The target is a short-chain dehydrogenase of various substrate specificities from Legionella oakridgensis.

Target sequence: MIECLKIIKNRRFYIKIVFITGASSGIGCATALAFARAGYHVIAGVRQISKSAYLEECARVENLNLTLAFIDVADDQSVHSAIESIISRYKKIDILINNAGAGFLGTMEQTTLEQARQVMNVNFFSVWRVTQAVFPTMRKNRSGRIIALERLLSSN

Starting minibinder: MEEEFLVVEIPVGKNFTLEDIEKVLEKLEKIKEEEGRKSLEMKVKYEGRSITFLNEEGLKQYLKRVAK

Co-folded model of the target and the binder:
């Protein structure tokens, strides 16, 4: 049964906005929590909301200022839509952290060419896609920082 | 400098179904049109917890997780 949706109009002082891709686990999750604990409004970019439960629980328990956003960094439309939503709502991104990455557990003999292409699409081109989408706003505002967190490919 | 924003609270009860998801999305689209907004900040309240989404795709994934 659906209860009525409730519209709340709020006012808030400006706060620094951090956008992190790949924020559901590992280094991305730890980074998101560190910035949120430091007083930033963190927008946690995740592809699978089902994997963000730990991040959600930490934010709840510590009253952290954290918002989730779906983003698939391998998909141009997903990146454009996510960035547009952030800019429409907050008018800026003060820190962009490119963290989304993928790896394979296995050797070259176990990896198909399609799997290798997918890893390159996520690990190499995602930084380009997201940075291009954010750059016009940072240029207009003459401010912002872009950080890329690189992952090593998994190996034996 | 302050800015007014709109937060849409979405209460989810224990009888929430997959069919209810489309009803929520339809209502959110109507609110966006009526308020002249391209996006909404959407807060889901479920089992004493709340979580905020900036886009409907993330919201939809979450609602599918909690639906019966």
């Amino acid at each position: 049964m659906i209860e009525c949706l409730k519209i709340i109009k709020n006012r808030r002082f400006y706060i620094k906005i951090v956008f992190i891709t790949g924020a559901s686990s590992g280094i991305g999750c730890a980074t998101a929590l560190a910035f949120a604990r430091a007083g930033y409004h963190v927008i946690a970019g995740v592809r699978q909301i089902s994997k963000s439960a730990y991040l959600e629980e930490c934010a709840r328990v510590e009253n952290l200022n954290l918002t989730l956003a779906f983003i698939d960094v391998a998909d141009d439309q997903s990146v454009h839509s996510a960035i547009e939503s952030i800019i429409s709502r907050y008018k800026k991104i003060d820190i962009l952290i490119n963290n989304a990455g993928a790896g394979f557990l296995g050797t070259m003999e176990q990896t198909t060419l399609e799997q290798a292409r997918q890893v390159m699409n996520v690990n190499f081109f995602s930084v380009w896609r997201v940075t291009q989408a954010v750059f016009p706003t940072m240029r207009k505002n003459r401010s912002g920082r872009i950080i890329a967190l690189e992952r090593l490919l998994s190996s034996n | 400098m302050e800015e007014e924003f709109l937060v849409v609270e979405i209460p989810v009860g224990k009888n929430f179904t997959l069919e209810d998801i489309e009803k929520v999305l339809e209502k959110l689209e109507k609110i966006k049109e009526e308020e002249g907004r391209k996006s909404l900040e959407m807060k889901v309240k479920y089992e004493g917890r709340s979580i905020t989404f900036l886009n409907e795709e993330g919201l939809k994934q979450y609602l599918k997780r909690v639906a019966k």

All structures and binding effects here are model predictions, and experiments might show something different.

## Variant 1

The binder's Glu3 only grazes target Asn10, Arg11, Arg12 and Lys91. What comes of changing glutamate 3 to aspartate?

Predicted binding is essentially unchanged, and the starting design remains the parent. Asp3 forms a backbone hydrogen bond with target Arg12, to no evident benefit.

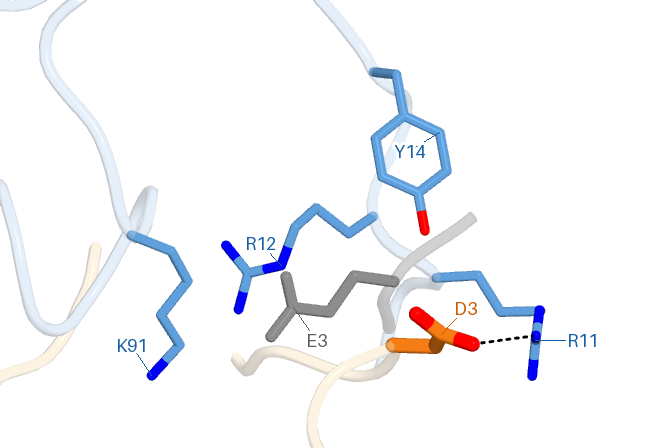
Glutamate 3 to aspartate beside target Arg11, Arg12, Tyr14 and Lys91, with the old side chain gray, the new one orange and target residues blue. Here and below, any dashes link polar atoms that lie close in one sampled model; a bond that most other predictions lack is treated as absent in the text.

## Variant 2

Binder Glu4 rests against target Lys9, Phe53 against Ile49 and Leu68, and Glu57 against Phe70. What if we change glutamate 4 to isoleucine, phenylalanine 53 to histidine and glutamate 57 to glutamine?

The variant ranks worse and has no reliable placement on the target. A more polar ring may suit Ile49 and Leu68 poorly, though any of the mutations could be responsible.

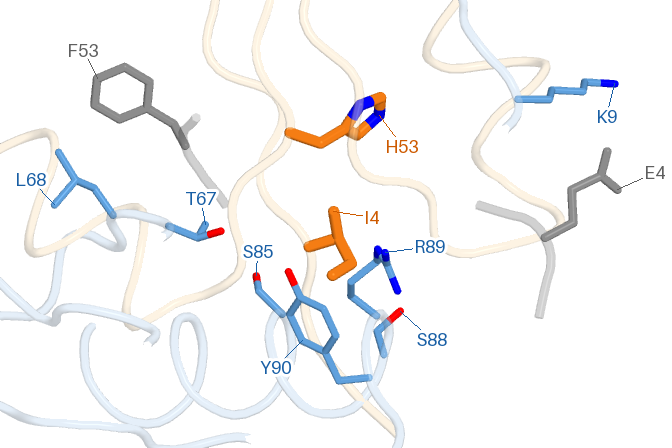
Glutamate 4 to isoleucine and phenylalanine 53 to histidine, overlaid on the parent's pose near target Lys9, Thr67 and Leu68.

## Variant 3

Binder Phe5 pairs its backbone with target Asn10 and lies against Asn10, Arg12 and Arg89. How does phenylalanine 5 to aspartate fare?

Predicted affinity is much higher, and this becomes the parent. Asp5 keeps the backbone bond and adds a salt bridge to target Arg89, while binder Glu35 gains one to target Lys9. Binder Leu54 loses some packing, but a carboxylate between two arginines probably more than compensates.

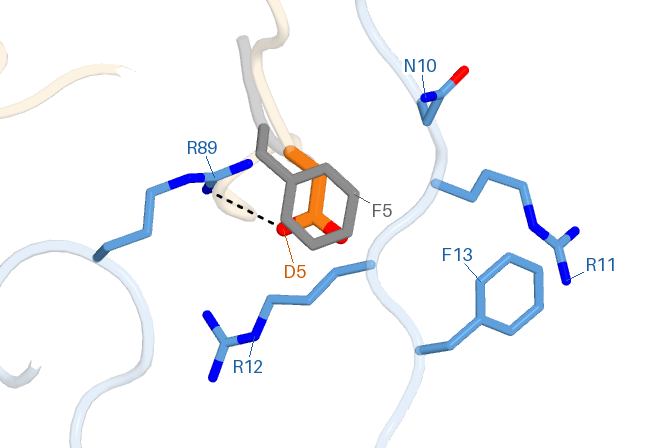
Phenylalanine 5 to aspartate among target Asn10, Arg12 and Arg89.

## Variant 4

Binder Arg37 sits near another positive charge, target Arg89. What is the effect of arginine 37 to asparagine?

The variant is a poorer predicted binder, so the parent stays. Asn37 makes no lasting target contact; binder Leu54 gains packing, and binder Leu6 loses it. These contacts do not explain why removing an apparent repulsion hurts.

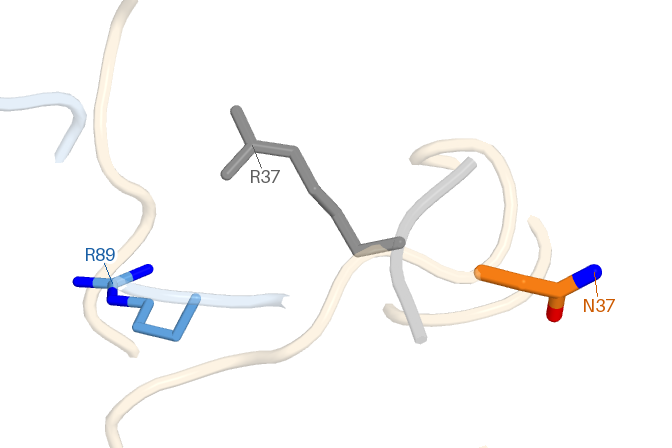
Arginine 37 to asparagine near target Arg89.

## Variant 5

Binder Glu4 touches target Lys9, Thr52 touches Thr67 and bonds to Leu68's backbone, and Phe53 covers Ile49 and Leu68. What follows from glutamate 4 to glutamine, threonine 52 to leucine and phenylalanine 53 to glutamine?

It ranks far worse, with no dependable pose. As in variant 2, both the charge at 4 and the hydrophobic ring at 53 are gone, so their effects cannot be separated.

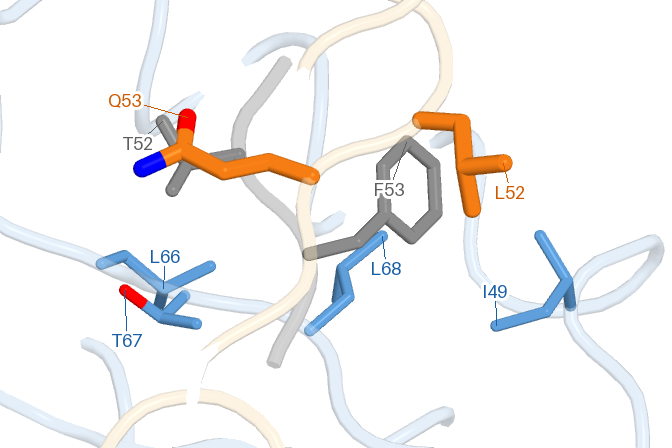
Threonine 52 to leucine and phenylalanine 53 to glutamine, overlaid on the parent's pose near target Ile49, Thr67 and Leu68.

## Variant 6

Binder Phe16 brushes target Ile2, Asp20 leans on it, and Gln61 hydrogen-bonds to the backbone of target Arg47 and Ile49. What about phenylalanine 16 to glutamate, aspartate 20 to alanine and glutamine 61 to leucine?

Predicted binding is sharply reduced, and the pose becomes uncertain. Leucine cannot make glutamine's side-chain hydrogen bonds, which is one possible cause.

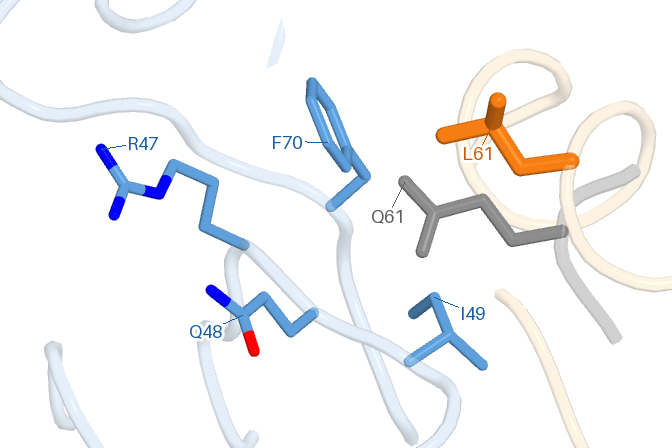
Glutamine 61 to leucine beside target Arg47, Ile49 and Phe70.

## Variant 7

Binder Glu3 now forms a salt bridge with target Arg12, Leu28 contacts Leu5, and Ser39 contacts Ser85. How do glutamate 3 to aspartate, leucine 28 to valine and serine 39 to alanine perform together?

The variant ranks better, and all three carry forward. Asp3 keeps the bridge and adds packing on Arg12, Val28 barely reaches Leu5, and Ala39 stays against Ser85. A new salt bridge from binder Lys38 to target Glu84 may contribute, but no single mutation can take the credit.

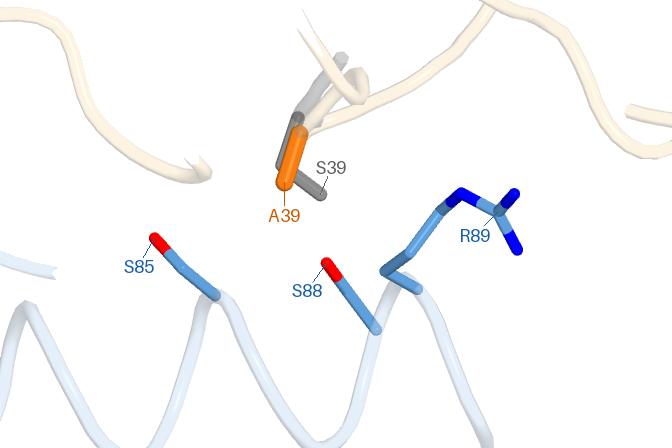
Serine 39 to alanine near target Ser85, Ser88 and Arg89.

## Variant 8

Binder Ala39 meets target Ser85, Glu41 bonds to Arg89 and Tyr90, and Gln61 bonds to the Arg47 and Ile49 backbone. What happens with alanine 39 to serine, glutamate 41 to glutamine and glutamine 61 to tyrosine?

It is predicted to bind far more weakly and finds no convincing pose. Losing the charge at 41 or the amide at 61 could each plausibly do this.

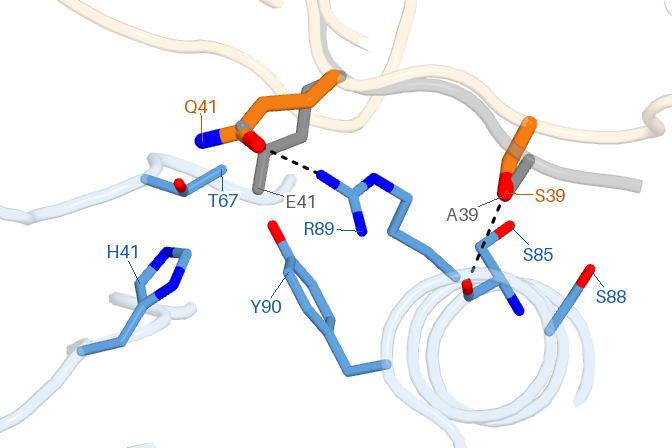
Glutamate 41 to glutamine and alanine 39 to serine near target Ser85, Arg89 and Tyr90.

## Variant 9

Binder Val7 pairs its backbone with target Ile8, Ile51 touches Glu56, and Val66 has no regular target contact. What do valine 7 to threonine, isoleucine 51 to valine and valine 66 to leucine do?

Predicted binding is improved, making this the parent. Thr7 preserves the pairing, Val51 touches target Leu68 as well as Glu56, and Leu66 stays off the interface. Threonine and valine both suit strands, but these small contact changes leave the gain largely unexplained.

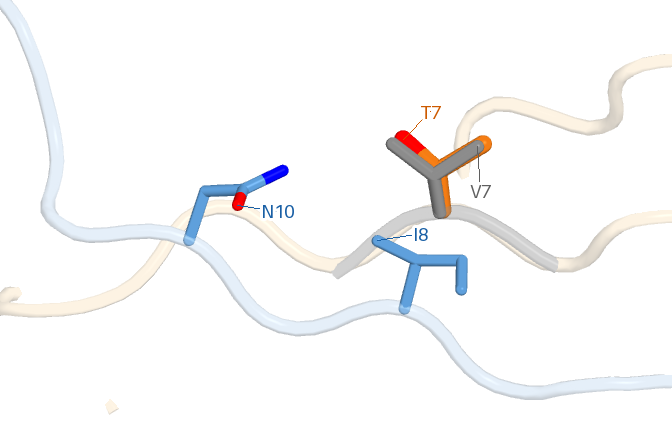
Valine 7 to threonine beside target Ile8 and Asn10.

## Variant 10

Binder Glu2 hydrogen-bonds through its backbone to target Arg12. How does glutamate 2 to threonine compare?

It ranks about the same, and the parent is kept. Thr2 scarcely touches Arg12, and binder Asn15 loses a backbone bond to target Met1, suggesting that these peripheral contacts matter little.

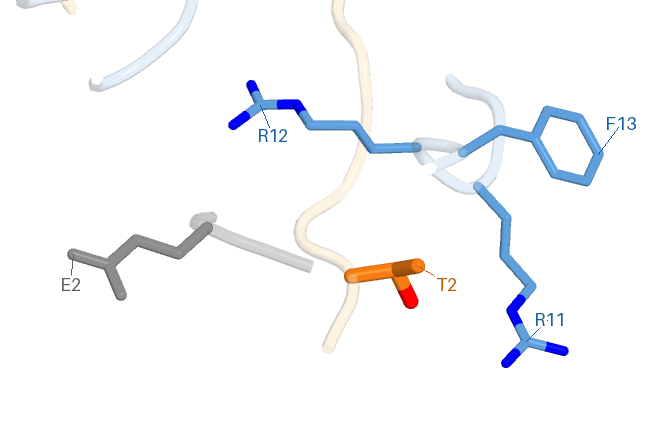
Glutamate 2 to threonine near target Arg11, Arg12 and Phe13, with the parent overlaid on the new pose.

## Variant 11

Binder Glu41 engages target Arg89 and Tyr90, Phe53 covers Ile49 and Leu68, and Glu57 meets Phe70. What results from glutamate 41 to lysine, phenylalanine 53 to leucine and glutamate 57 to lysine?

Predicted affinity is much lower. Lys41 puts a positive charge beside Arg89, Leu53 no longer reaches Ile49, and Lys57 still touches Phe70. Binder Asp5 also loses a salt bridge to target Arg12. The charge reversal at 41 is a likely contributor.

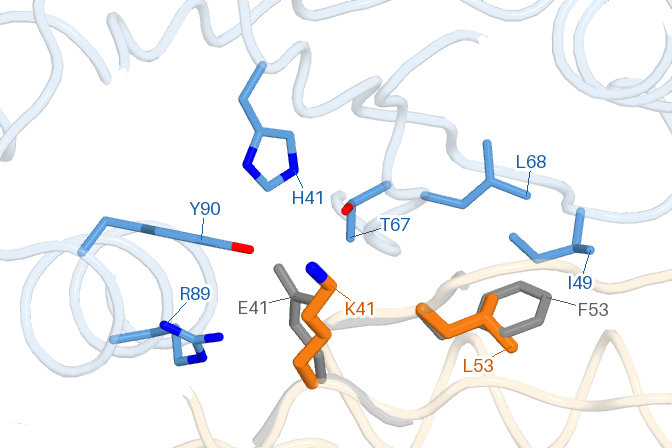
Glutamate 41 to lysine and phenylalanine 53 to leucine near target Ile49, Leu68, Arg89 and Tyr90.

## Variant 12

Binder Ala39, in a loop, sits against Ser85 on a target helix. What does alanine 39 to arginine do?

The variant ranks far worse and cannot be placed with confidence. Serine and alanine both fit here, so arginine is probably too bulky, and target Arg89 may also repel it.

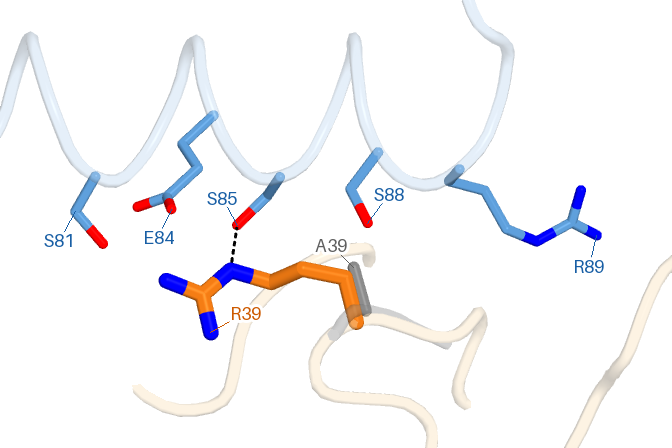
Alanine 39 to arginine near target Glu84, Ser85, Ser88 and Arg89.

## Variant 13

Binder Ile31 contacts target Leu5 and Ile7, while Glu35 and Arg65 form salt bridges with target Lys9 and Glu56, respectively. What if we make isoleucine 31 to valine, glutamate 35 to valine and arginine 65 to lysine?

Predicted binding is reduced. Val31 retains only Ile7, Val35 just grazes Ile7, and Lys65 hardly reaches Glu56. Less hydrophobic contact and the missing salt bridges may share the blame.

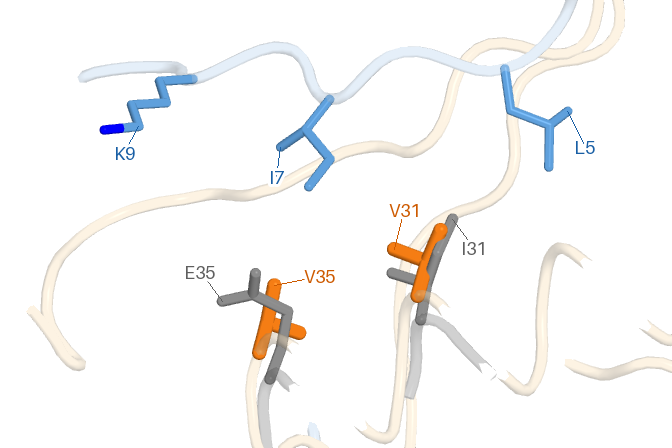
Isoleucine 31 to valine and glutamate 35 to valine beside target Leu5, Ile7 and Lys9.

## Variant 14

Binder Glu35 pairs with target Lys9, Val51 touches Glu56 and Leu68, and Leu54 nestles among Ser85, Ile86, Arg89 and Tyr90. How do glutamate 35 to glutamine, valine 51 to tyrosine and leucine 54 to glutamine fare?

This is a much poorer predicted binder, without a settled pose. A lost charge, extra bulk at 51 and a polar group in Leu54's pocket are all candidate causes.

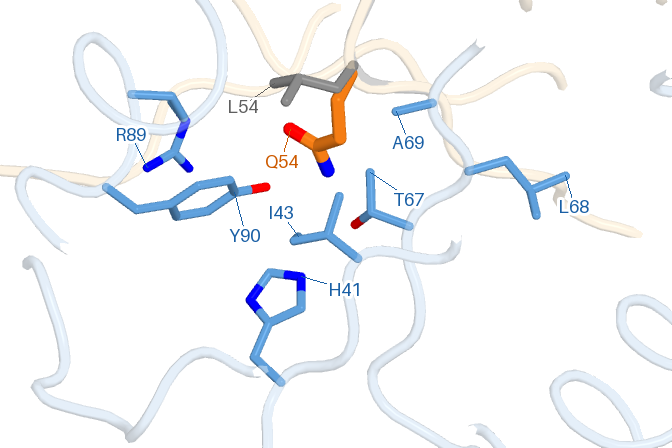
Leucine 54 to glutamine, overlaid on the parent's pose near target Leu68, Arg89 and Tyr90.

## Variant 15

Binder Thr7 pairs with target Ile8, Asp20 bonds to Met1's backbone and touches Ile2, and Leu54 lies against Ile86, Tyr90 and their neighbors. What about threonine 7 to isoleucine, aspartate 20 to methionine and leucine 54 to glutamine?

It ranks far worse, and no trustworthy pose emerges. Sharing Gln54 with variant 14 suggests that this pocket prefers a hydrophobic side chain, although neither variant isolates the mutation.

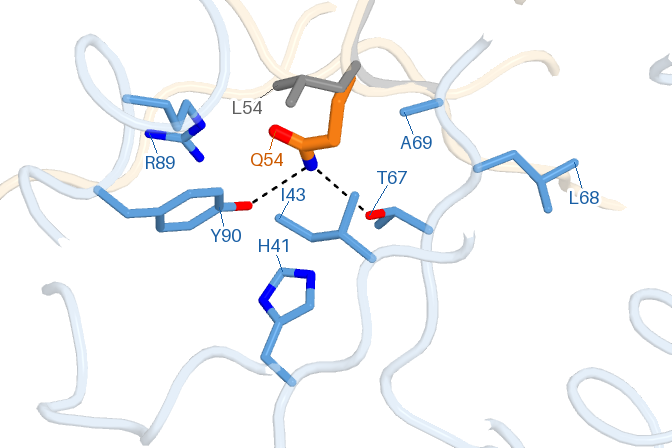
Leucine 54 to glutamine among target Ile43, Leu68, Arg89 and Tyr90.

## Variant 16

Binder Glu41 lies against target Arg89 and Tyr90, with a salt bridge to the first and a hydrogen bond to the second. What does glutamate 41 to glutamine do alone?

Predicted affinity is far lower. Gln41 hydrogen-bonds to both residues but loses the salt bridge and packing. Since the side chains are nearly the same shape, the negative charge is probably what counts, consistent with variants 8 and 11.

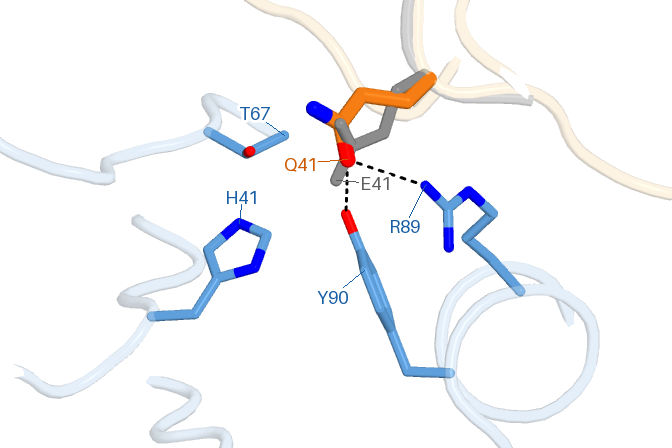
Glutamate 41 to glutamine beside target Arg89 and Tyr90.

## Variant 17

Binder Arg49 lies against the like-charged target Arg60, Gly58 skims Ile49 and Phe70, and Arg65 pairs with Glu56. What follows from arginine 49 to phenylalanine, glycine 58 to histidine and arginine 65 to phenylalanine?

The variant is predicted to bind much more weakly, with an unreliable pose. Crowding from a ring in place of glycine is one possibility, but the cause is unresolved.

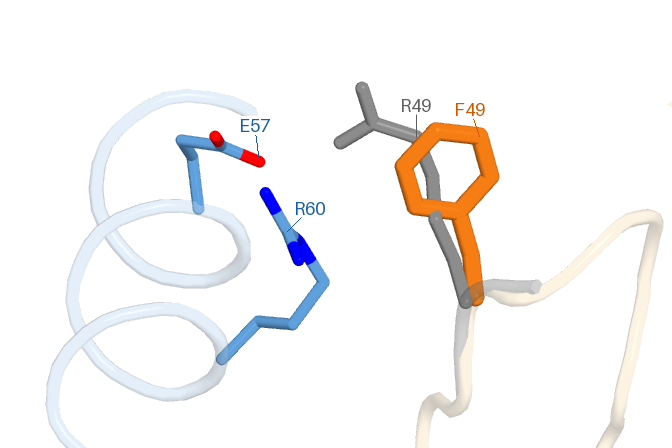
Arginine 49 to phenylalanine, overlaid on the parent's pose near target Glu57 and Arg60.

## Variant 18

Binder Leu40 makes no consistent target contact, and Arg65 forms a salt bridge with target Glu56. How do leucine 40 to valine and arginine 65 to leucine compare?

The variant ranks better and becomes the parent. Val40 brushes target Arg89, and Leu65 gives up the bridge to rest on target Ser50. That bridge seems dispensable, perhaps because water competes for surface charges, though either mutation could supply the gain.

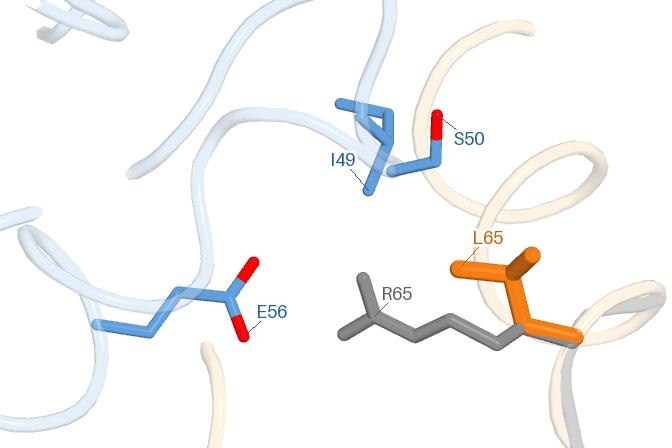
Arginine 65 to leucine near target Ile49, Ser50 and Glu56.

## Variant 19

Binder Glu2 now makes both a backbone hydrogen bond and a salt bridge with target Arg12. What comes of glutamate 2 to aspartate?

Predicted binding is about unchanged, so the parent stands. Asp2 makes only glancing contact with Arg12, and binder Lys23 leaves target Ile2. As with threonine, position 2 appears tolerant.

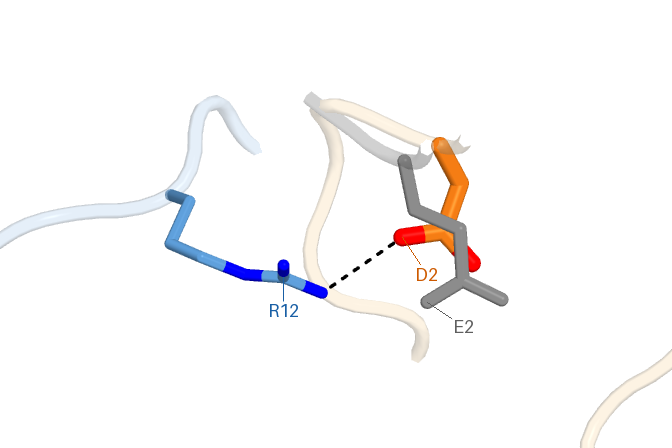
Glutamate 2 to aspartate beside target Arg12.

## What the target wants

The best design is variant 18, which ranks far better than the start. It carries Asp3, Asp5, Thr7, Val28, Ala39, Val40, Val51, Leu65 and Leu66.

Final sequence: MEDEDLTVEIPVGKNFTLEDIEKVLEKVEKIKEEEGRKAVEMKVKYEGRSVTFLNEEGLKQYLKLLAK

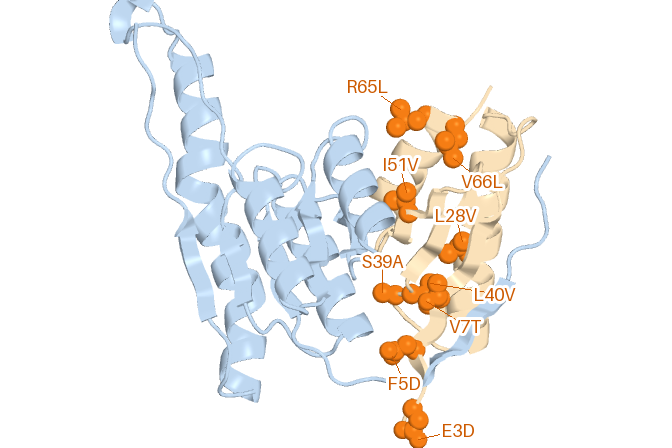
The final complex, with the target pale blue, the binder pale orange and side chains that differ from the start as orange spheres.

The predictions most clearly favor negative charge around target Arg89 and Arg12, supplied by binder Asp5 and Glu41. They also favor a small residue at binder position 39, against target Ser85. Backbone pairing holds the binder's first strand along target Lys6 to Asn10, and binder positions 52 and 54 against target Leu68.

Less direct evidence, from combined mutations, favors hydrophobic binder residues at 31 against target Leu5 and Ile7, at 53 against Ile49 and Leu68, and at 54 against Ile86 and Tyr90. It likewise supports keeping binder Glu35 for target Lys9 and binder Gln61 for the Arg47 and Ile49 backbone. Binder position 2 is forgiving, and 65 needs no salt bridge.

The predictions argue against neutralizing or reversing the charge at binder position 41, putting arginine at 39 and, more tentatively, making 53 or 54 polar. Nor does every like-charge pair need removing, since replacing binder Arg37 with asparagine lowers predicted affinity.